# Antibody Fv design against RecO

The target was the DNA repair protein RecO from Verrucomicrobiota, possibly a single domain of it.

Target sequence: METTNAILLRKRKLSDTSLIISWCTDSLGTIETVAKGARRPKSAFAGKLDLFFEVEIQLKRSRKSSLHTLTEAVLRNPFGGIRENYLRTLTASYFVELIEISTAPEHPVPELFHLLQRAFGFLDAHDADRRAVRHFESELARLAGVHDTAMLKSDPAAALGALFGRLPRGRAELLKALV

Starting Fv, numbered sequentially along each chain: VH: QVQLVQSGAEVKKPGSSVKVSCKASGGSLSEQAVSWVRQAPGQGLEWMGWIYPSQGAPNYAQKFQGRVIITADESSNTAYMELNSLKSEDTAVYYCAKRENDDDGYYRNNYLSGFNIWGQGTMVTVSS VL: DIVLTQTPLSLPVSLGDQASISCRSSQSLKSPLGFIFFHWYLQKPGQSPKLLIYKVSIRFSGVPDRFSGSGSGTDFTLKISRVEAEDLGVYFCSQLAANLTITFGAGTKLELK

Backbone model:
């Protein structure tokens, strides 16, 4: 049994009753869990499992696979302001995609969790803009080990694209919509 | 499938410049980095720099900083490498190379994997 | 700059032999986010290099399973379980550093005795 703070990155159906949840965690890296019974009308997980939620989770590790079992969830912060604005939602999704391209599964990087937590805290309270996107990209590039280059100041996205081989496909459309 | 086709062989005098082109077909250059790598006769591979065309900023190996200019023209789907102040030791085959992901785009576990697409090479001979 | 040192520089073999090629990095290649951008290429005579193995141990599409890569940190190994004629050529290791620069090893020529 392990406990960690986590941000919900993705959820997908496993069955009529269960979900598979992808998490960015502060102590276990990025992980996937089965939330058994999460789709049932009276699930113990009701109201606790949605995109961008910060959740304190308890899980049981599988010794046989990379898919673990979610045993408890305590909602810490829903970041509700993100969902009330379309551009905030698109920006949060973009940040999730950046986390996904830049992480090895189950490799702990607490600073990455804290970066995402701060970014969602900002989007909870403020409209998304191009400065917020570039700041996140710059901090992610720095965490990836890019140091002391003009690229961190002027074009952090190019550094990320070069290092990880691509950028999220929606970036150009997102930037066009932001001020 | 993306293919990279380079310009033909060149013979140059010391002190001059060369500009090698690398045209992509079957896909776009704009979404991924393009690198230039050279190989002197009988020698190993030497990376010169790369450009991420949609972002516009090149990154150069220290050895070539100040002598190499890497550019891209998205409208013609072509990358270029220009090497100035040529010396006899610049005699080499010059390759363009890029990474193309084999998965259906986006895997969390499929990050930069090295160059799987290479041009045919362009021989540049610098002789006095 | 990161230096990759390959050993041996020349590896004479008979067909059917097992072959092992080493590549040592002057500093750890593990990135702060946990990835190792380390790759192996084969260059046959008169051809462009071809990607064999990326991210230490993952065979590129179409590469036979007689090729395997392993290693961590600074020491990396390419193994060929049974050398075939099409395996002859020069093998290069390569890395992408966090400063977005790339280096290659000097190469190992796999050739018949």

All structures and effects on binding came from computational prediction, and none was measured.

## 1. Light-chain L33Y

Light-chain Leu33, in CDR-L1, lay against target Ser102, Val109, Leu143 and Ala144. The L33Y edit was predicted to be a major setback, and the parent was kept. The mutant could not be placed reliably on the target. Tyrosine's rigid ring and hydroxyl may have been too much for this largely nonpolar pocket.

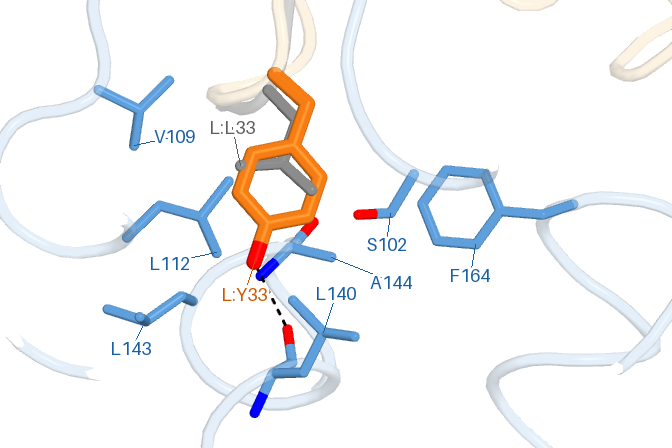
Light-chain L33Y beside target Ser102, Val109, Leu143 and Ala144, with the old side chain in gray, the new one in orange and target residues in blue. Dashes in these pictures mark polar contacts in a single prediction; a bond that most other predictions lack is treated as absent in the text.

## 2. Light-chain L33E

L33E put an acid in place of the same pocket-filling leucine. It left the modelled hold on the target far looser than the parent's and was dropped. Again, no trustworthy binding pose emerged. Glutamate is near leucine in size, but burying a charge is costly, so the pocket probably needed both the right shape and a hydrophobic occupant.

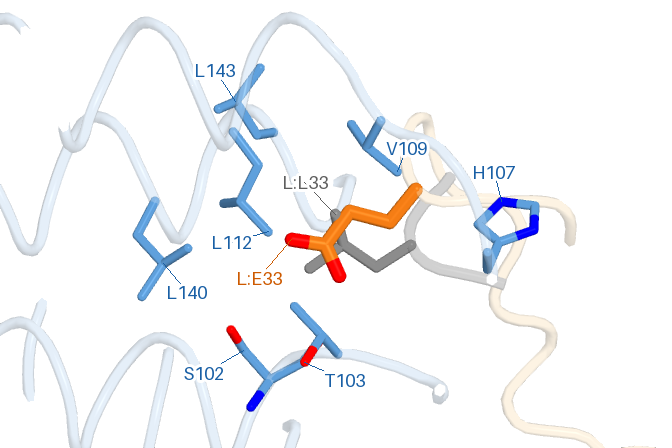
Light-chain L33E near target Ser102, Val109, Leu112 and Leu143.

## 3. Heavy-chain A57K and Y111F, light-chain G34R

Heavy-chain Ala57 grazed target Asp155, heavy-chain Tyr111 rested on target Glu100, Ile101 and Phe164, and light-chain Gly34 brushed target Ala104 and His107. The triple mutant roughly kept its predicted affinity, so the parent stayed.

The pose moved. Heavy-chain Lys57 formed a salt bridge with target Asp155, and light-chain Arg34 met target His107. Heavy-chain Phe111 now lay on target Gly165, with a backbone hydrogen bond to target Ala162. Contacts lost in the move may have offset these gains.

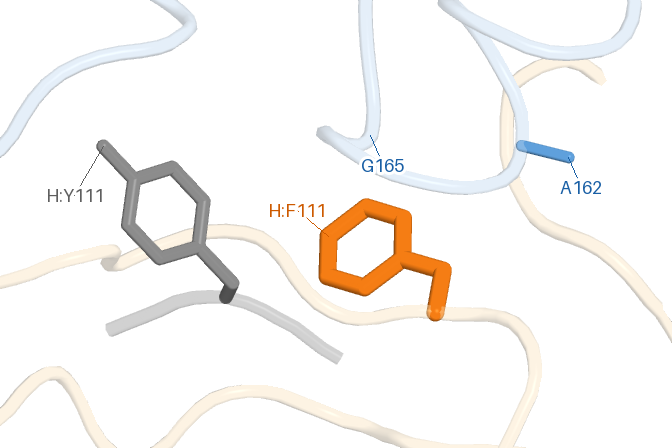
Heavy-chain Y111F near target Ala162 and Gly165, with the old binder overlaid on the new pose.

## 4. Heavy-chain Y106G

Heavy-chain Tyr106, in CDR-H3, leaned on target Ile101 and Arg166. With Y106G in place, the binder appeared to match the parent in the model, and the edit was not retained. Glycine made no lasting contact, which suggested that the ring had contributed little.

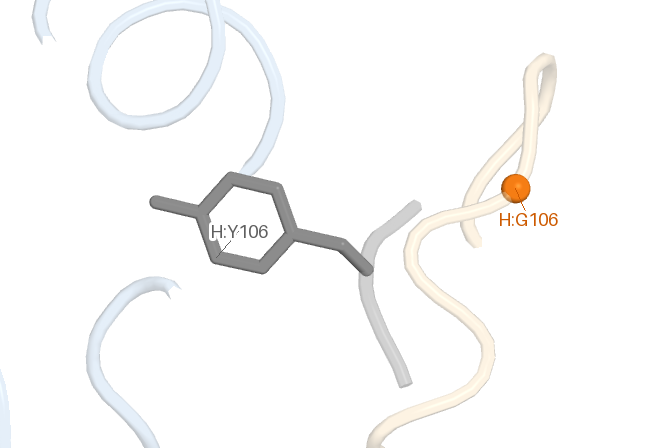
Heavy-chain Y106G, with the old binder overlaid on the new pose and no target residue near enough to show.

## 5. Heavy-chain G105S, light-chain P32A and L100A

Heavy-chain Gly105 skimmed target Arg166 and Arg169. Light-chain Pro32 sat on target Ala144 and Gly145, and light-chain Leu100 on target Ala159 and Leu163. Neither parent nor mutant was clearly the better predicted binder, and the parent remained.

Backbone hydrogen bonds joined heavy-chain Ser105 to target Arg166 and light-chain Ala32 to target Leu143. Light-chain Ala100 no longer reached target Leu163, so new polar contacts may have balanced lost packing.

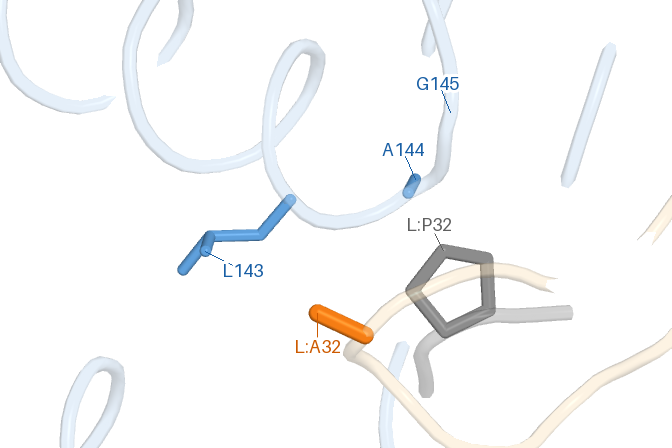
Light-chain P32A beside target Leu143, Ala144 and Gly145.

## 6. Heavy-chain A57S

A57S added a hydroxyl to the CDR-H2 alanine that grazed target Asp155. The prediction made it a wash, and it was set aside. The serine did hydrogen-bond to that aspartate. As with lysine earlier, the polar pairing brought no evident benefit, perhaps because water served the aspartate about equally well.

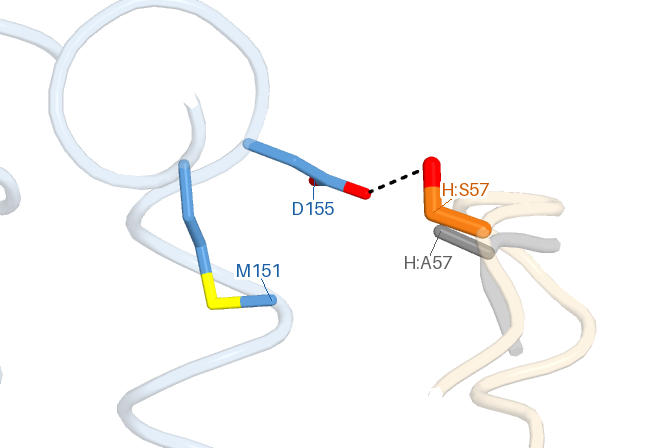
Heavy-chain A57S near target Met151 and Asp155.

## 7. Heavy-chain Q32Y and Y52I, light-chain F35L

Heavy-chain Gln32 only just reached target Gly165, while heavy-chain Tyr52 covered target Ala158, Gly161 and Leu167. Light-chain Phe35 lay along target Ser102, Thr103, Ala104 and Phe164. Together the edits left the computed hold much tighter, and this mutant became the parent.

Heavy-chain Tyr32 stacked against target Arg166 and hydrogen-bonded to it, a pairing that suits a ring bearing a hydroxyl. Heavy-chain Ile52 settled on target Ala158 and Ala162, and heavy-chain Trp50 picked up target Met151. Light-chain Leu35 kept the phenylalanine's partners. The arginine contact and a closer helix fit were both plausible causes, but no edit was tested alone.

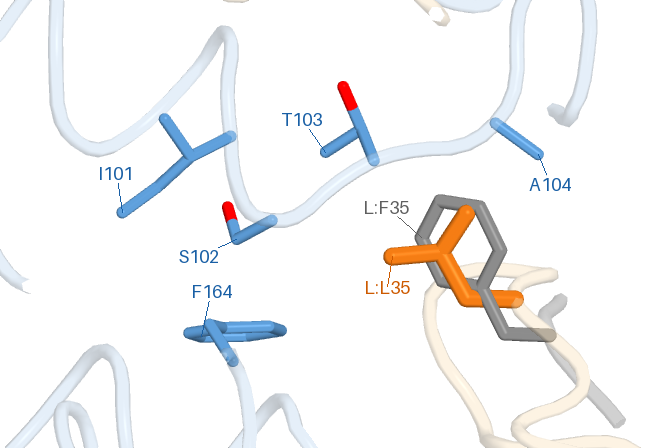
Light-chain F35L beside target Ser102, Thr103, Ala104 and Phe164.

## 8. Heavy-chain Y107G

Heavy-chain Tyr107, in CDR-H3, had only glancing contact with target Glu100, Ile101 and Arg169. The Y107G mutant gained predicted affinity and was carried forward.

The glycine itself held nothing, but heavy-chain Glu31 gained a salt bridge with target Arg166 and a backbone hydrogen bond with target Leu167. Removing a bulky, little-used ring may have let the heavy chain settle against this target loop.

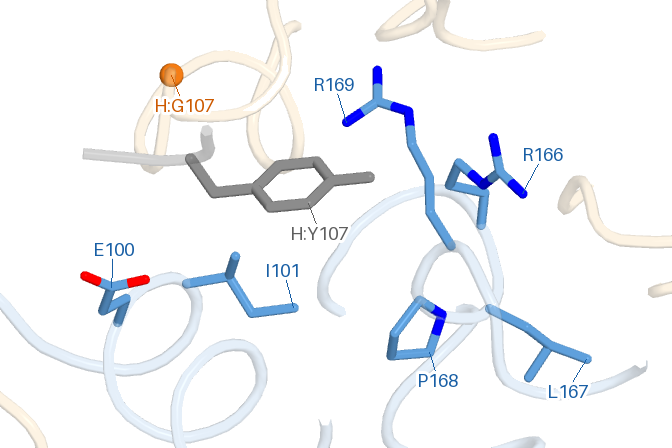
Heavy-chain Y107G near target Glu100, Ile101, Arg166 and Arg169.

## 9. Heavy-chain G105E

Heavy-chain Gly105 now only brushed target Arg169. With G105E in place, the binder was modelled as level with the parent, which was kept. The glutamate found no steady partner despite the nearby arginine and probably stayed in solvent.

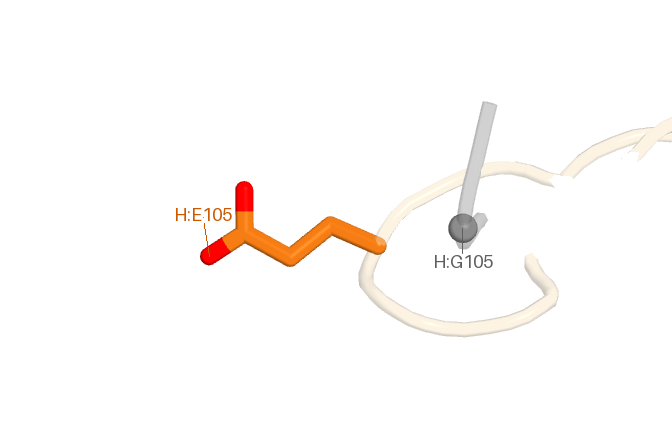
Heavy-chain G105E, with no target residue near enough to show.

## 10. Heavy-chain R108F

Heavy-chain Arg108 rested against target Glu100. Of the parent and the R108F mutant, the better predicted binder was the parent, which stayed.

The phenylalanine reached further, to target Leu9, Ser22, Thr30 and Glu32 as well as Glu100. However, heavy-chain Glu31 lost its salt bridge to target Arg166, and heavy-chain Ile52 left target Leu167. A nonpolar ring probably suited this partly acidic patch poorly and may have pulled the binder off better contacts.

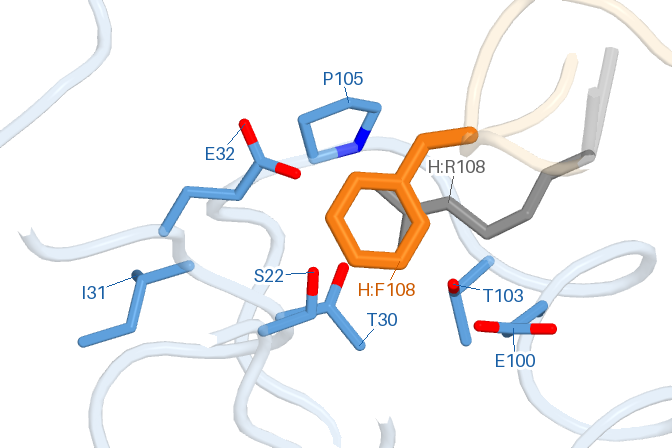
Heavy-chain R108F near target Ser22, Thr30, Glu32 and Glu100, with the old binder overlaid on the new pose.

## 11. Light-chain A97L

Light-chain Ala97, in CDR-L3, had no consistent contact with the target. A97L was a predicted improvement and joined the parent.

The leucine made no steady contact either. Elsewhere, heavy-chain Trp50 traded target Leu152 for Met151 and Ala158, and light-chain Ser31 took over target Ala144 from light-chain Pro32. The contacts did not explain the gain, though the leucine may have steadied the binder's own loops.

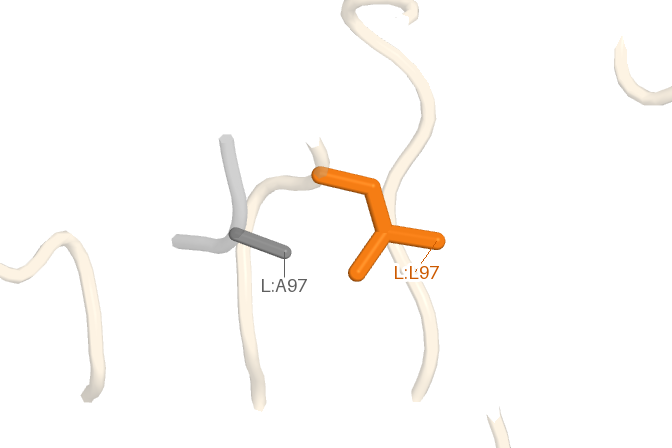
Light-chain A97L, with no target residue near enough to show.

## 12. Heavy-chain N110K and L112Y, light-chain L35N

Heavy-chain Asn110 stood clear of the target, and heavy-chain Leu112 grazed target Phe164. Light-chain Leu35 pressed on target Ser102 and Phe164. The edits left the predicted hold looser and were discarded.

Neither heavy-chain replacement gained a partner. Light-chain Asn35 hydrogen-bonded to the backbone of target Ser102 but gave up target Phe164, and the salt bridge from heavy-chain Glu31 broke. Lost nonpolar packing may have mattered, although the edits could not be separated.

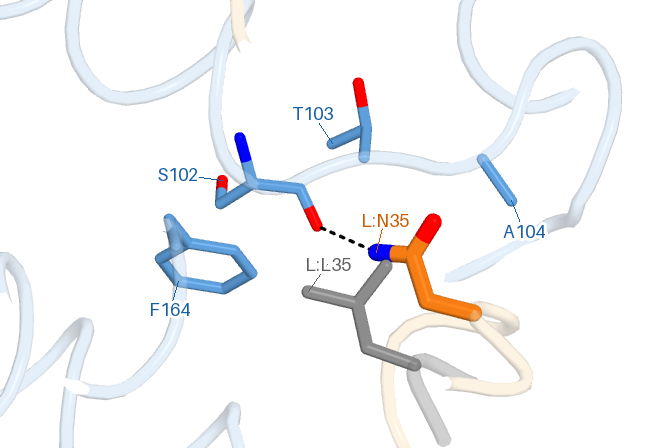
Light-chain L35N beside target Ser102, Thr103, Ala104 and Phe164.

## 13. Heavy-chain Q55Y, G105E and L112Y

In the heavy chain, Gln55 hydrogen-bonded to target Asp155 and touched target Leu167, Gly105 had no steady partner, and Leu112 grazed target Phe164. The mutant lost a great deal of predicted affinity, and the parent stood.

Heavy-chain Tyr55 kept the bond to target Asp155 but exchanged target Leu167 for Ala158, while the other new residues held nothing. The pose shifted, and heavy-chain Glu31 and Tyr32 both lost their polar links to target Arg166. G105E had been neutral in an earlier parent, so one or both bulky tyrosines were likelier causes.

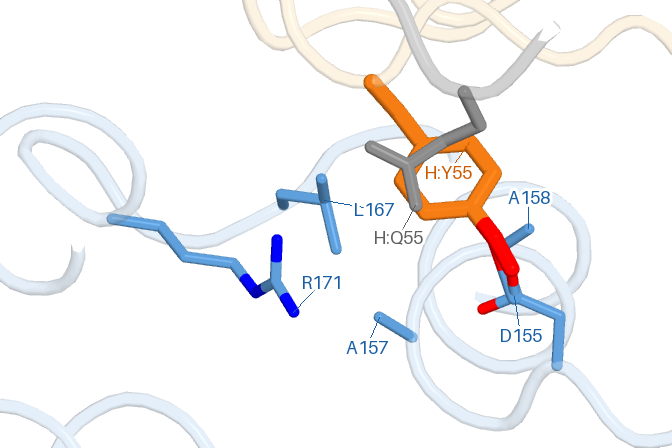
Heavy-chain Q55Y near target Asp155, Ala158 and Leu167.

## 14. Heavy-chain G105E and R108F, light-chain L35N

Heavy-chain Gly105 and Arg108 had no steady target contacts in this parent, while light-chain Leu35 lay on target Ser102 and Phe164. With these edits in place, the binder was predicted to underperform the parent by a wide margin, and they were dropped.

Heavy-chain Phe108 again spread over the patch around target Glu32 and Glu100, and heavy-chain Glu105 stayed unpaired. Light-chain Asn35 again exchanged packing for a bond to the target Ser102 backbone. Heavy-chain Glu31 lost its salt bridge, and heavy-chain Gln55 its bond to target Asp155. The cost of R108F seen earlier may have been compounded by L35N.

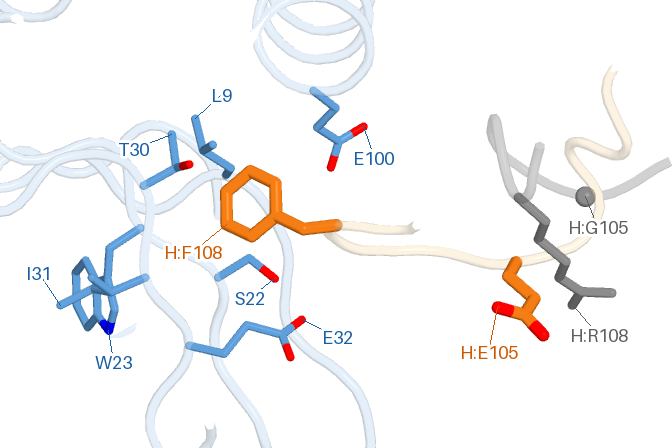
Heavy-chain R108F and G105E with target Leu9, Ser22, Thr30, Glu32 and Glu100, the old binder overlaid on the new pose.

## Final design and target preferences

The best design carried heavy-chain Q32Y, Y52I and Y107G with light-chain F35L and A97L. It was predicted to bind far better than the starting Fv, with a confidently modelled interface.

Final sequence: VH: QVQLVQSGAEVKKPGSSVKVSCKASGGSLSEYAVSWVRQAPGQGLEWMGWIIPSQGAPNYAQKFQGRVIITADESSNTAYMELNSLKSEDTAVYYCAKRENDDDGYGRNNYLSGFNIWGQGTMVTVSS VL: DIVLTQTPLSLPVSLGDQASISCRSSQSLKSPLGLIFFHWYLQKPGQSPKLLIYKVSIRFSGVPDRFSGSGSGTDFTLKISRVEAEDLGVYFCSQLLANLTITFGAGTKLELK

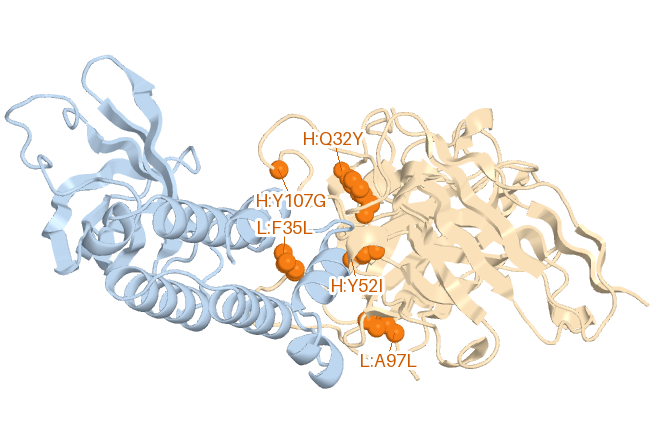
The final complex, with the target in pale blue, the binder in pale orange and side chains changed from the start as orange spheres.

The predictions favored leucine at light-chain position 33, in the pocket lined by target Val109, Leu112, Leu143 and Ala144. They also favored nonpolar cover for the target helix around Ala158 to Phe164, supplied by heavy-chain Trp50 and Ile52 and light-chain Leu35, Phe37, Leu96 and Leu100.

Target Arg166 was the polar focus, held by heavy-chain Glu31, Tyr32 and Asp102. The salt bridge from heavy-chain Glu31 appeared with one predicted gain and vanished in every later setback. Heavy-chain Arg99 bonded to the target Phe164 backbone, and heavy-chain Gln55 to target Asp155. Away from direct contact, the model preferred glycine at heavy-chain 107 and leucine at light-chain 97.

The predictions argued against tyrosine or glutamate at light-chain 33 and phenylalanine at heavy-chain 108. Less firmly, because they were tried only in combination, they disfavored asparagine at light-chain 35 and tyrosine at heavy-chain 55 or 112. Extra contacts at the rim offered no modelled advantage when they came at the expense of the grip on target Arg166.